# Designing a minibinder against GlcG

The target was the GlcG protein from Alphaproteobacteria.

Target sequence: MKSLIALACAVSVAAPGATQTATPPLDRYGTPIAISEALALIRGGMEKSAARGHKMAFAVVEPSGELVAFARMDDVPYGSVRLAQQKARTSARLRITTAVMEERVLGGRSVLLSSDEVIAIGGGVPIVVQGRVVGALGVSGGTSAEDASIAAATVTAR

Starting binder sequence: SEIEKLLESIKDDIDDINIEALRRYMQDPQFMEAFAEFLSYIVKEIKDNKEVLRKLYEKLGEILEEIREYTDDEEVIEKFEKLYEEIEELLSQ

The predicted pose of the binder on its target:
């Protein structure tokens, strides 16, 4: 009648002797980003861009790649409007930064350009909450390095 | 003044760095390089302001602890160490 005692010790949550560990890969999606958080990210990104003399467009998409929020600073090139959205879409749907995609194409994987899922130009970053991709931010208006820099700073300012 | 507004915006940028959020990206060397470029731009804007440089120095020290704990990528570690040393030299001038 008292047979339930023996199994309680098999579950240990303590990791013995843990060394430095790598951050887990972005391999799953979470609850899509809400509009209020999307707008907060865009506001923060515009402030960072303005402080650096950049004129940029900002797109936040949900994991499906569908647009949640968009804003453009005055005088941003009109081409950046679509490009910011394309960068966000690629980053959300592939769970990867578009800077990595840019490096892959420059490294010889040009076959990636045949896909309409890929914009291989830096400035798209996943938005991550509790290890899950909840959307992505796309930034366009400067060089791909400048766009990626603002995007990285924006998603890590929370 | 306009200079004071810029410095306040930069102080806010430094205070706003969420190290827990940054940790989520430390396996992406391209992301970490882009973030380091953001910090490099800040350093150029504040190179003559030791108060704000010390603020960034302290935050970057915290970031380096996280980087060493959460990634083995030597190029990422070296990039942030060089930035830390650059600020340290500016503070010594």
């Amino acid at each position: 009648m008292k047979s339930l005692i023996a199994l309680a010790c098999a579950v240990s949550v303590a990791a013995p002797g843990a060394t430095q560990t790598a951050t887990p890969p972005l391999d799953r999606y979470g609850t899509p980003i809400a509009i209020s958080e999307a707008l907060a990210l865009i506001r923060g990104g515009m402030e960072k861009s303005a402080a650096r003399g950049h004129k940029m467009a900002f797109a936040v998409v949900e994991p499906s790649g569908e647009l949640v929020a968009f804003a453009r600073m005055d005088d941003v090139p009109y081409g950046s409007v679509r490009l910011a959205q394309q960068k966000a879409r690629t980053s959300a749907r592939l769970r990867i930064t578009t800077a990595v995609m840019e490096e892959r194409v420059l490294g010889g994987r040009s076959v990636l350009l045949s896909s309409d899922e890929v914009i291989a130009i830096g400035g798209g970053v996943p938005i991550v909450v509790q290890g899950r991709v909840v959307g992505a931010l796309g930034v366009s208006g400067g060089t791909s390095a400048e766009d990626a820099s603002i995007a990285a700073a924006t998603v890590t300012a929370r | 003044s306009e200079i004071e507004k810029l410095l306040e915006s930069i102080k806010d940028d430094i205070d706003d760095i969420n190290i827990e959020a940054l940790r989520r990206y430390m396996q992406d060397p391209q992301f970490m390089e882009a973030f380091a470029e953001f910090l490099s731009y800040i350093v150029k804007e504040i190179k003559d302001n030791k108060e704000v440089l010390r603020k960034l120095y302290e935050k970057l020290g915290e970031i380096l602890e996280e980087i060493r704990e959460y990634t083995d990528d030597e190029e990422v570690i070296e990039k942030f160490e060089k930035l830390y040393e650059e600020i340290e030299e500016l503070l010594s001038q």

All structures and binding effects described here were computed by a prediction model, and none was measured in a laboratory.

## Trial 1: Q30E/F38A

Q30E/F38A ranked far lower than the starting design, which remained the incumbent. In binder helix 3, Gln30 had rested against the target's Ala99, Val100 and Glu103, and Phe38 against its Lys48, Arg52 and Ala153. The variant could not be placed reliably. An acid beside target Glu103 and the loss of a large ring were both plausible causes.

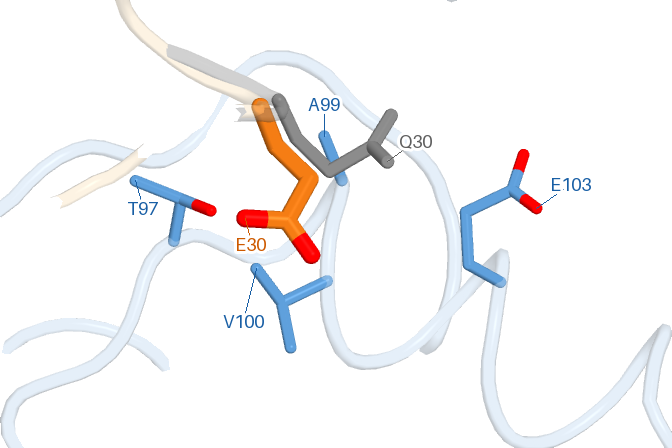
Q30E, overlaid on the earlier pose near target Ala99, Val100 and Glu103, with the old side chain gray, the new one orange and target residues blue. Dashes in these pictures mark polar contacts in a single prediction; the description keeps to bonds found in a majority of the models.

## Trial 2: A21K/E69R

A21K/E69R was predicted to boost binding and became the incumbent. Lys21, in binder helix 2, kept alanine's contact with target Thr156 and added a hydrogen bond to the backbone of target Ala157. Arg69, in binder helix 4, only grazed target Thr21, much as the glutamate had. The new bond may have helped, but neither swap was tested alone.

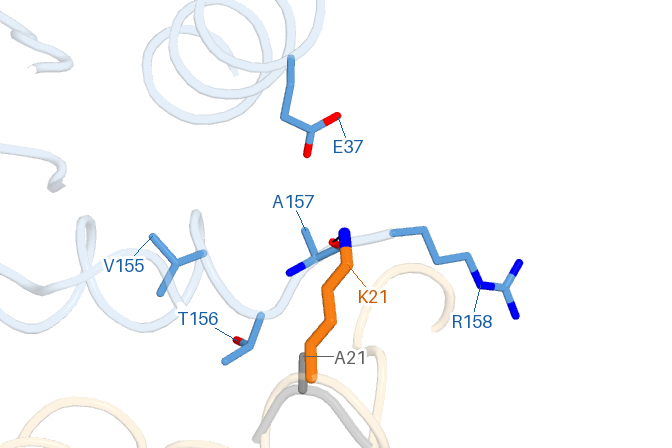
A21K beside target Val155, Thr156, Ala157 and Arg158.

## Trial 3: L22Y/Q30R/F31R

Predicted affinity was far lower with L22Y/Q30R/F31R, and the swaps were discarded. Binder Leu22 had leaned on target Thr156, and binder Gln30 on target Ala99 and Val100. The binder's Phe31 had filled a largely nonpolar patch formed by target Thr97, Val125, Ala152, Val155 and Thr156. No dependable binding arrangement emerged. Burying a charge in that patch was probably costly, though the other swaps may have contributed.

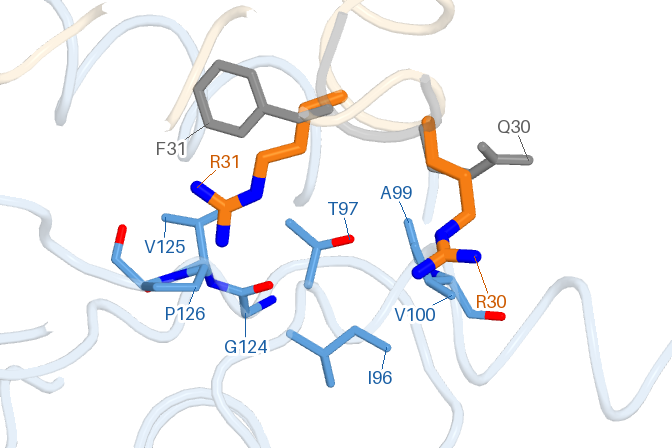
F31R and Q30R, overlaid on the earlier pose near target Thr97, Ala99, Val100 and Val125.

## Trial 4: F38Y/Y41W

F38Y/Y41W, both in binder helix 3, ranked higher and was carried forward. Binder Phe38 had touched target Arg52 and Ala153; tyrosine kept the latter contact and made a backbone hydrogen bond with target Ser149, as did binder Ala34. Binder Tyr41 had lacked a steady partner in the incumbent, whereas tryptophan lay against target Ala51 and Arg52. Its broader ring likely suited the methyl group and long arginine side chain there, although the gain belonged to the pair.

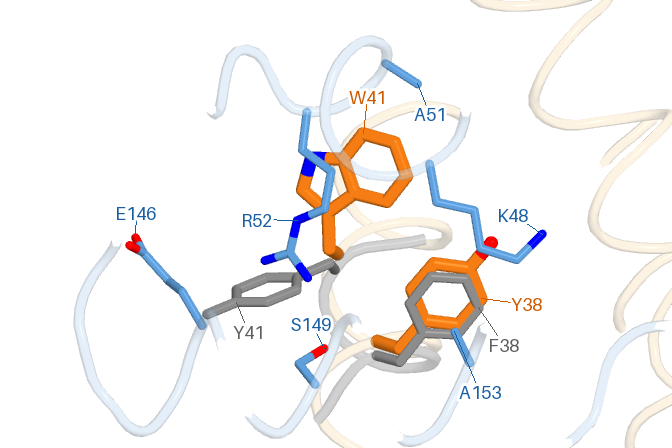
F38Y and Y41W near target Ala51, Arg52, Ser149 and Ala153.

## Trial 5: D15L/F31E

D15L/F31E was predicted to be severely deleterious, so the incumbent stayed. Asp15, in binder helix 1, had shared a backbone hydrogen bond with target Arg158, and binder Phe31 had occupied the patch around target Val125 and Val155. The model found no trustworthy placement for the variant. Charges of both signs at binder position 31 had now accompanied large losses, suggesting that the patch needed a hydrophobic partner.

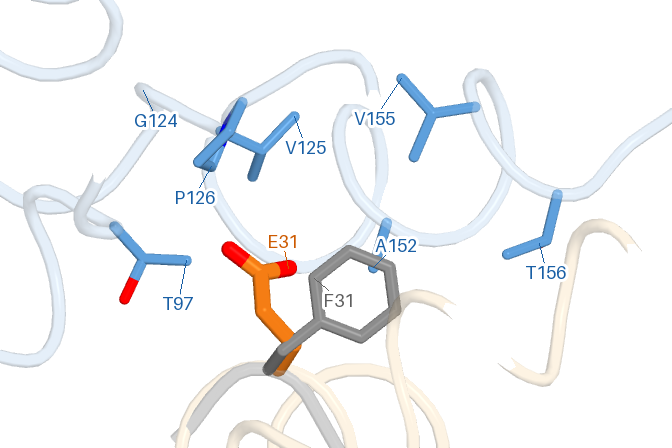
F31E, overlaid on the earlier pose among target Thr97, Val125, Ala152, Val155 and Thr156.

## Trial 6: N18D/K21A/R24N

Predicted affinity was higher with N18D/K21A/R24N, the next incumbent. Asp18, in a binder loop, preserved asparagine's backbone pairing with target Thr156 and its contact with target Arg158, whose positive charge may have favored the acid. Binder Ala21 gave up lysine's bond to target Ala157. Binder Asn24 still touched target Val128 but lost arginine's hydrogen bond to that backbone, while binder Tyr25 gained contact with target Pro126. The lost bonds were evidently dispensable here, but the contacts did not clearly explain the gain.

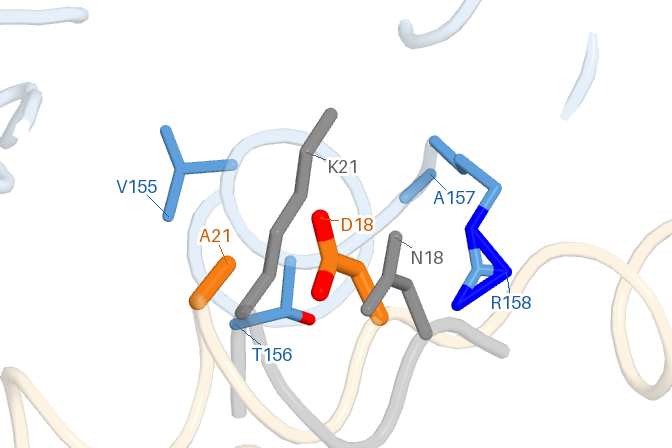
N18D and K21A alongside target Val155, Thr156, Ala157 and Arg158.

## Trial 7: D28V/R68W

D28V/R68W was predicted to be neutral and was not kept. Asp28, in the loop before binder helix 3, had hydrogen-bonded to target Thr97; valine could not, and only brushed target Leu26 and Thr97. Binder position 68 had no lasting partner either way. New hydrogen bonds from binder Asn24 and Tyr25 to the backbone of target Gly131 and Val128, respectively, may have compensated.

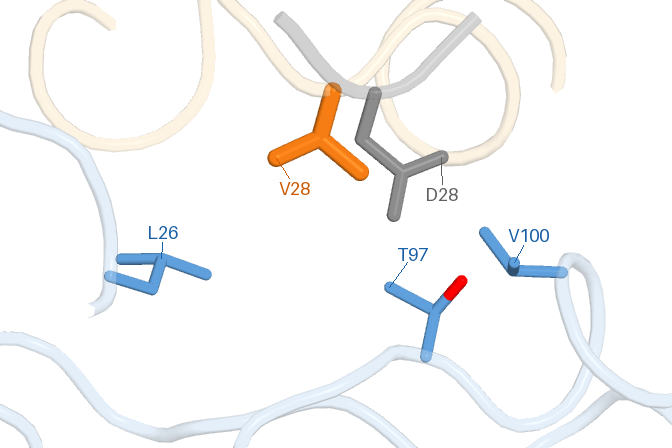
D28V near target Leu26, Thr97 and Val100.

## Trial 8: D28Q/E65L/D72T

With D28Q/E65L/D72T, predicted affinity was essentially unchanged, as was the incumbent. Binder Gln28 traded the bond to target Thr97 for contact with target Leu26. Binder position 65 stayed off the interface, and binder Thr72 lost aspartate's faint touch on target Pro16. The compensating backbone bonds of the previous trial reappeared, so the bond to target Thr97 again seemed replaceable.

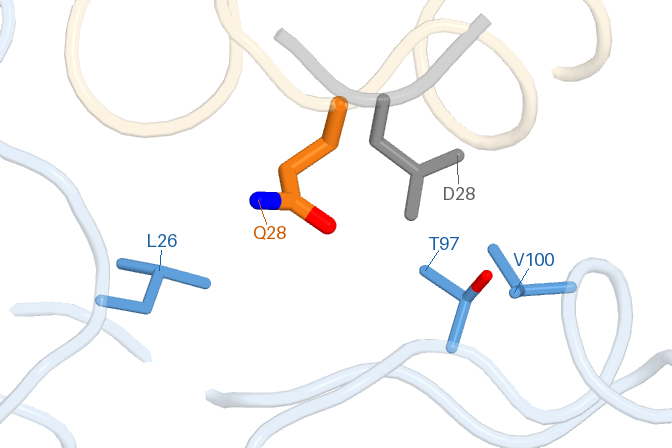
D28Q beside target Leu26, Thr97 and Val100.

## Trial 9: A34V/L64Y

A34V/L64Y was predicted to diminish binding sharply and was dropped. Binder Ala34 had sat against target Ala148 with a backbone hydrogen bond to target Ser149. Valine kept only the first contact, and binder Asp28 came away from target Thr97. Binder position 64 made no steady target contact, so crowding by the branched valine was the likelier cause, though tyrosine could have disturbed the binder's own fold.

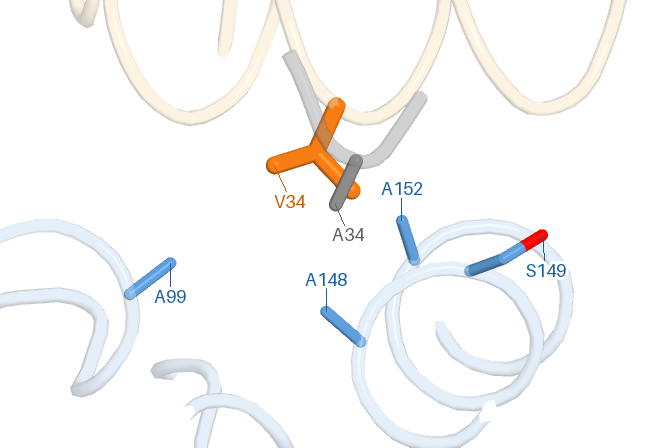
A34V facing target Ala99, Ala148, Ser149 and Ala152.

## Trial 10: D13N/D16E/Y84F

D13N/D16E/Y84F was predicted to be harmless but did not displace the incumbent. In binder helix 1, Asn13 lost aspartate's salt bridge to target Lys48 and hydrogen-bonded to target Glu47. The longer binder Glu16 took over the bridge while keeping the backbone pairing with target Arg158. Binder position 84 remained away from the target. Moving the acid apparently preserved the charge pairing.

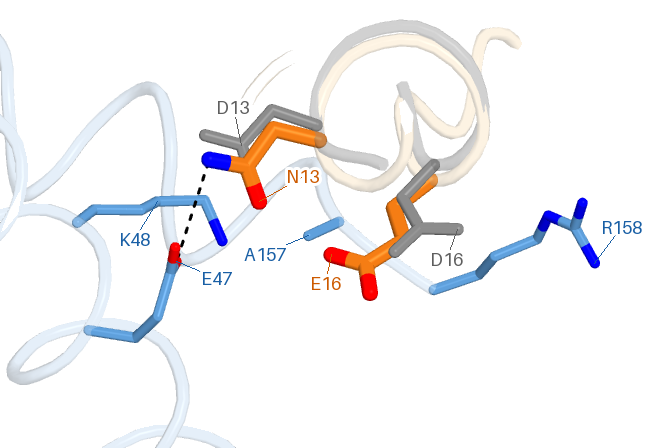
D16E and D13N near target Glu47, Lys48, Ala157 and Arg158.

## Trial 11: F31I/F35V

F31I/F35V ranked far lower, and both phenylalanines stayed. Binder Ile31 still reached target Thr97 and Val125, but no longer Ala152, Val155 or Thr156. Binder Val35 held target Ala152 and lost Ala153. Both replacements were nonpolar, so hydrophobicity alone seemed insufficient: these smaller, branched side chains covered less of the target helix than the rings had.

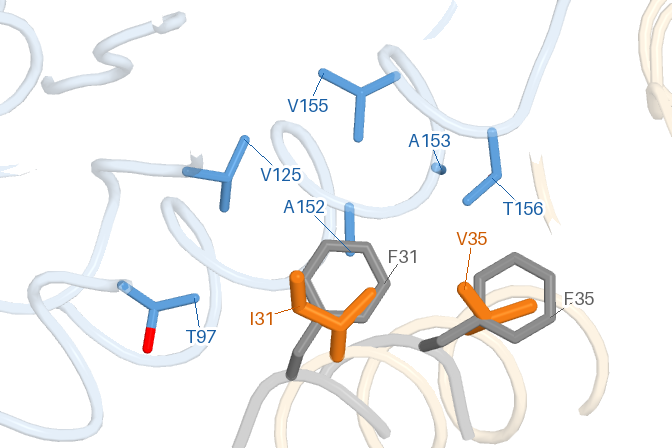
F31I and F35V against target Thr97, Val125, Ala152, Ala153, Val155 and Thr156.

## Trial 12: D16N/E65R/R69K

A neutral effect was predicted for D16N/E65R/R69K, which was set aside. Binder Asn16 retained the pairing with target Arg158, as expected for a bond between backbones. Binder position 65 again had no partner. Binder Lys69 lost arginine's backbone hydrogen bond with target Thr21 and merely skimmed that loop, at no evident net cost.

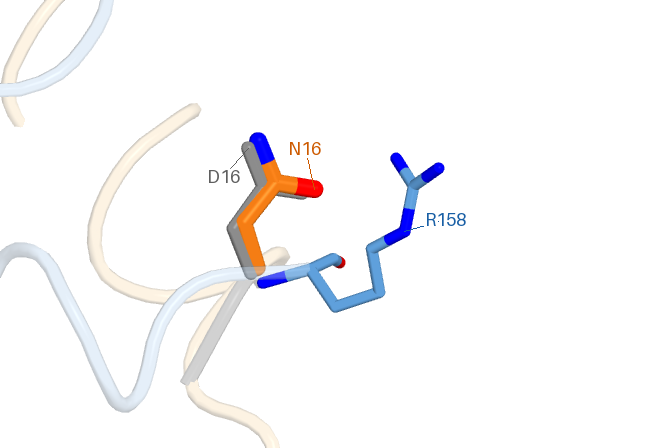
D16N next to target Arg158.

## Trial 13: R68L/R69N/Y70N

R68L/R69N/Y70N, all in binder helix 4, ranked about level with the incumbent, which was retained. Binder Leu68 found no steady contact, and binder Asn69 gave up the bond with target Thr21. Binder Tyr70 had lain over target Ala22 and Thr23; asparagine shed that packing but still hydrogen-bonded to the threonine. This target loop appeared to contribute little.

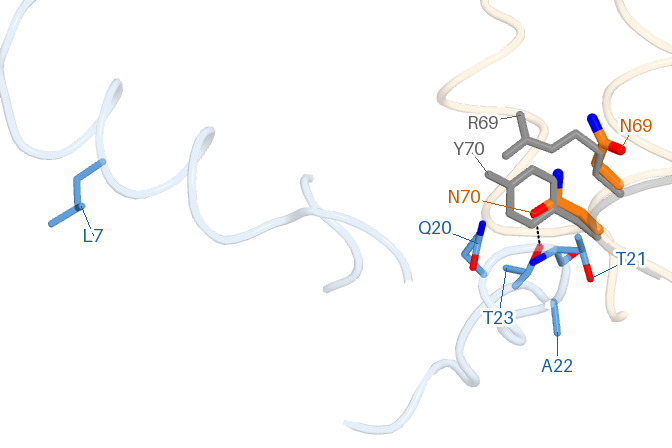
Y70N and R69N near target Gln20, Thr21, Ala22 and Thr23.

## Trial 14: Q30E/A34Q/R68V

Q30E/A34Q/R68V was predicted to be harmful and was not adopted. Binder Glu30 kept contact with target Val100, lost Ala99 and brought a like charge close to target Glu103. Binder Gln34 touched target Ala148 without the backbone bond to Ser149. Binder Val68 picked up target Ala8, but other swaps at that position had been tolerated, making repulsion or crowding along binder helix 3 the more probable explanation.

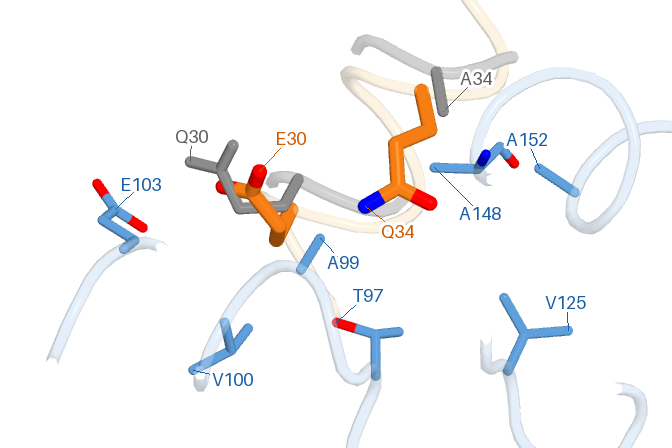
Q30E and A34Q near target Ala99, Val100, Glu103 and Ala148.

## Trial 15: A21W/D28Q/A34Y

Predicted affinity was much lower for A21W/D28Q/A34Y, leaving the incumbent in place. Binder Trp21 reached target Val129 and Thr156 and bonded to the Val155 backbone, where alanine had scarcely made contact. Binder Gln28 again shifted to target Leu26. Binder Tyr34 kept alanine's contacts and spread onto target Ala99 and Ala145, while binder Gln30 lost target Ala99 and Glu103. The bulky ring may have displaced its neighbor, although the tryptophan could not be cleared of blame.

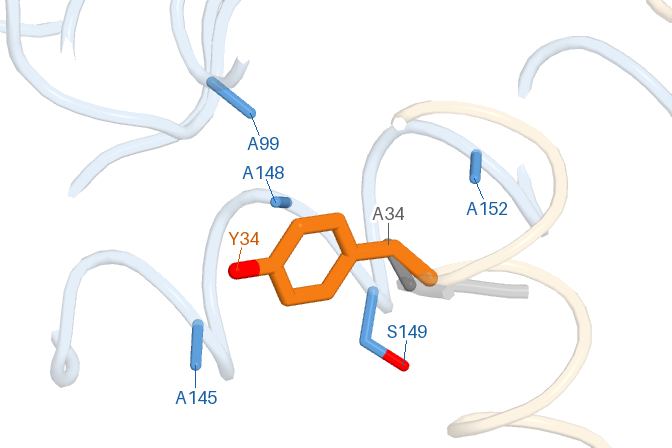
A34Y among target Ala99, Ala145, Ala148, Ser149 and Ala152.

## The final design

The best design came from trial 6 and ranked far higher than the start, with a confidently predicted interface. It carried N18D/R24N/F38Y/Y41W/E69R, with binder position 21 back at alanine.

Final binder sequence: SEIEKLLESIKDDIDDIDIEALRNYMQDPQFMEAFAEYLSWIVKEIKDNKEVLRKLYEKLGEILEEIRRYTDDEEVIEKFEKLYEEIEELLSQ

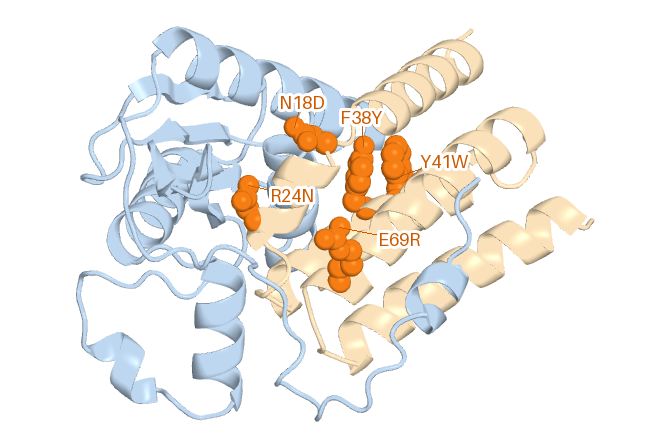
The final complex, with the target pale blue, the binder pale orange and side chains differing from the start as orange spheres.

## What this target wants from a binder

The predictions favored an aromatic face on binder helix 3: Phe31 over the target's Val125, Ala152 and Val155, Phe35 over its Ala152 and Ala153, and Tyr38 with Trp41 toward its Ala153, Ala51 and Arg52. They also favored a small Ala34 against target Ala148 and an uncharged Gln30 beside target Glu103.

Binder Leu22 covered target Thr156, and binder Tyr25, never varied, bridged that residue and the target strand from Pro126 to Val128. Binder positions 16 and 18 paired through their backbones with target Arg158 and Thr156, and an acid at binder position 13 or 16 served target Lys48. Binder positions 28, 65 and 68 to 70 were permissive.

The predictions argued against charge at binder positions 30 and 31, smaller side chains at 31, 35 and 38, and anything larger than alanine at 34. Each of these patterns was inferred from combined swaps.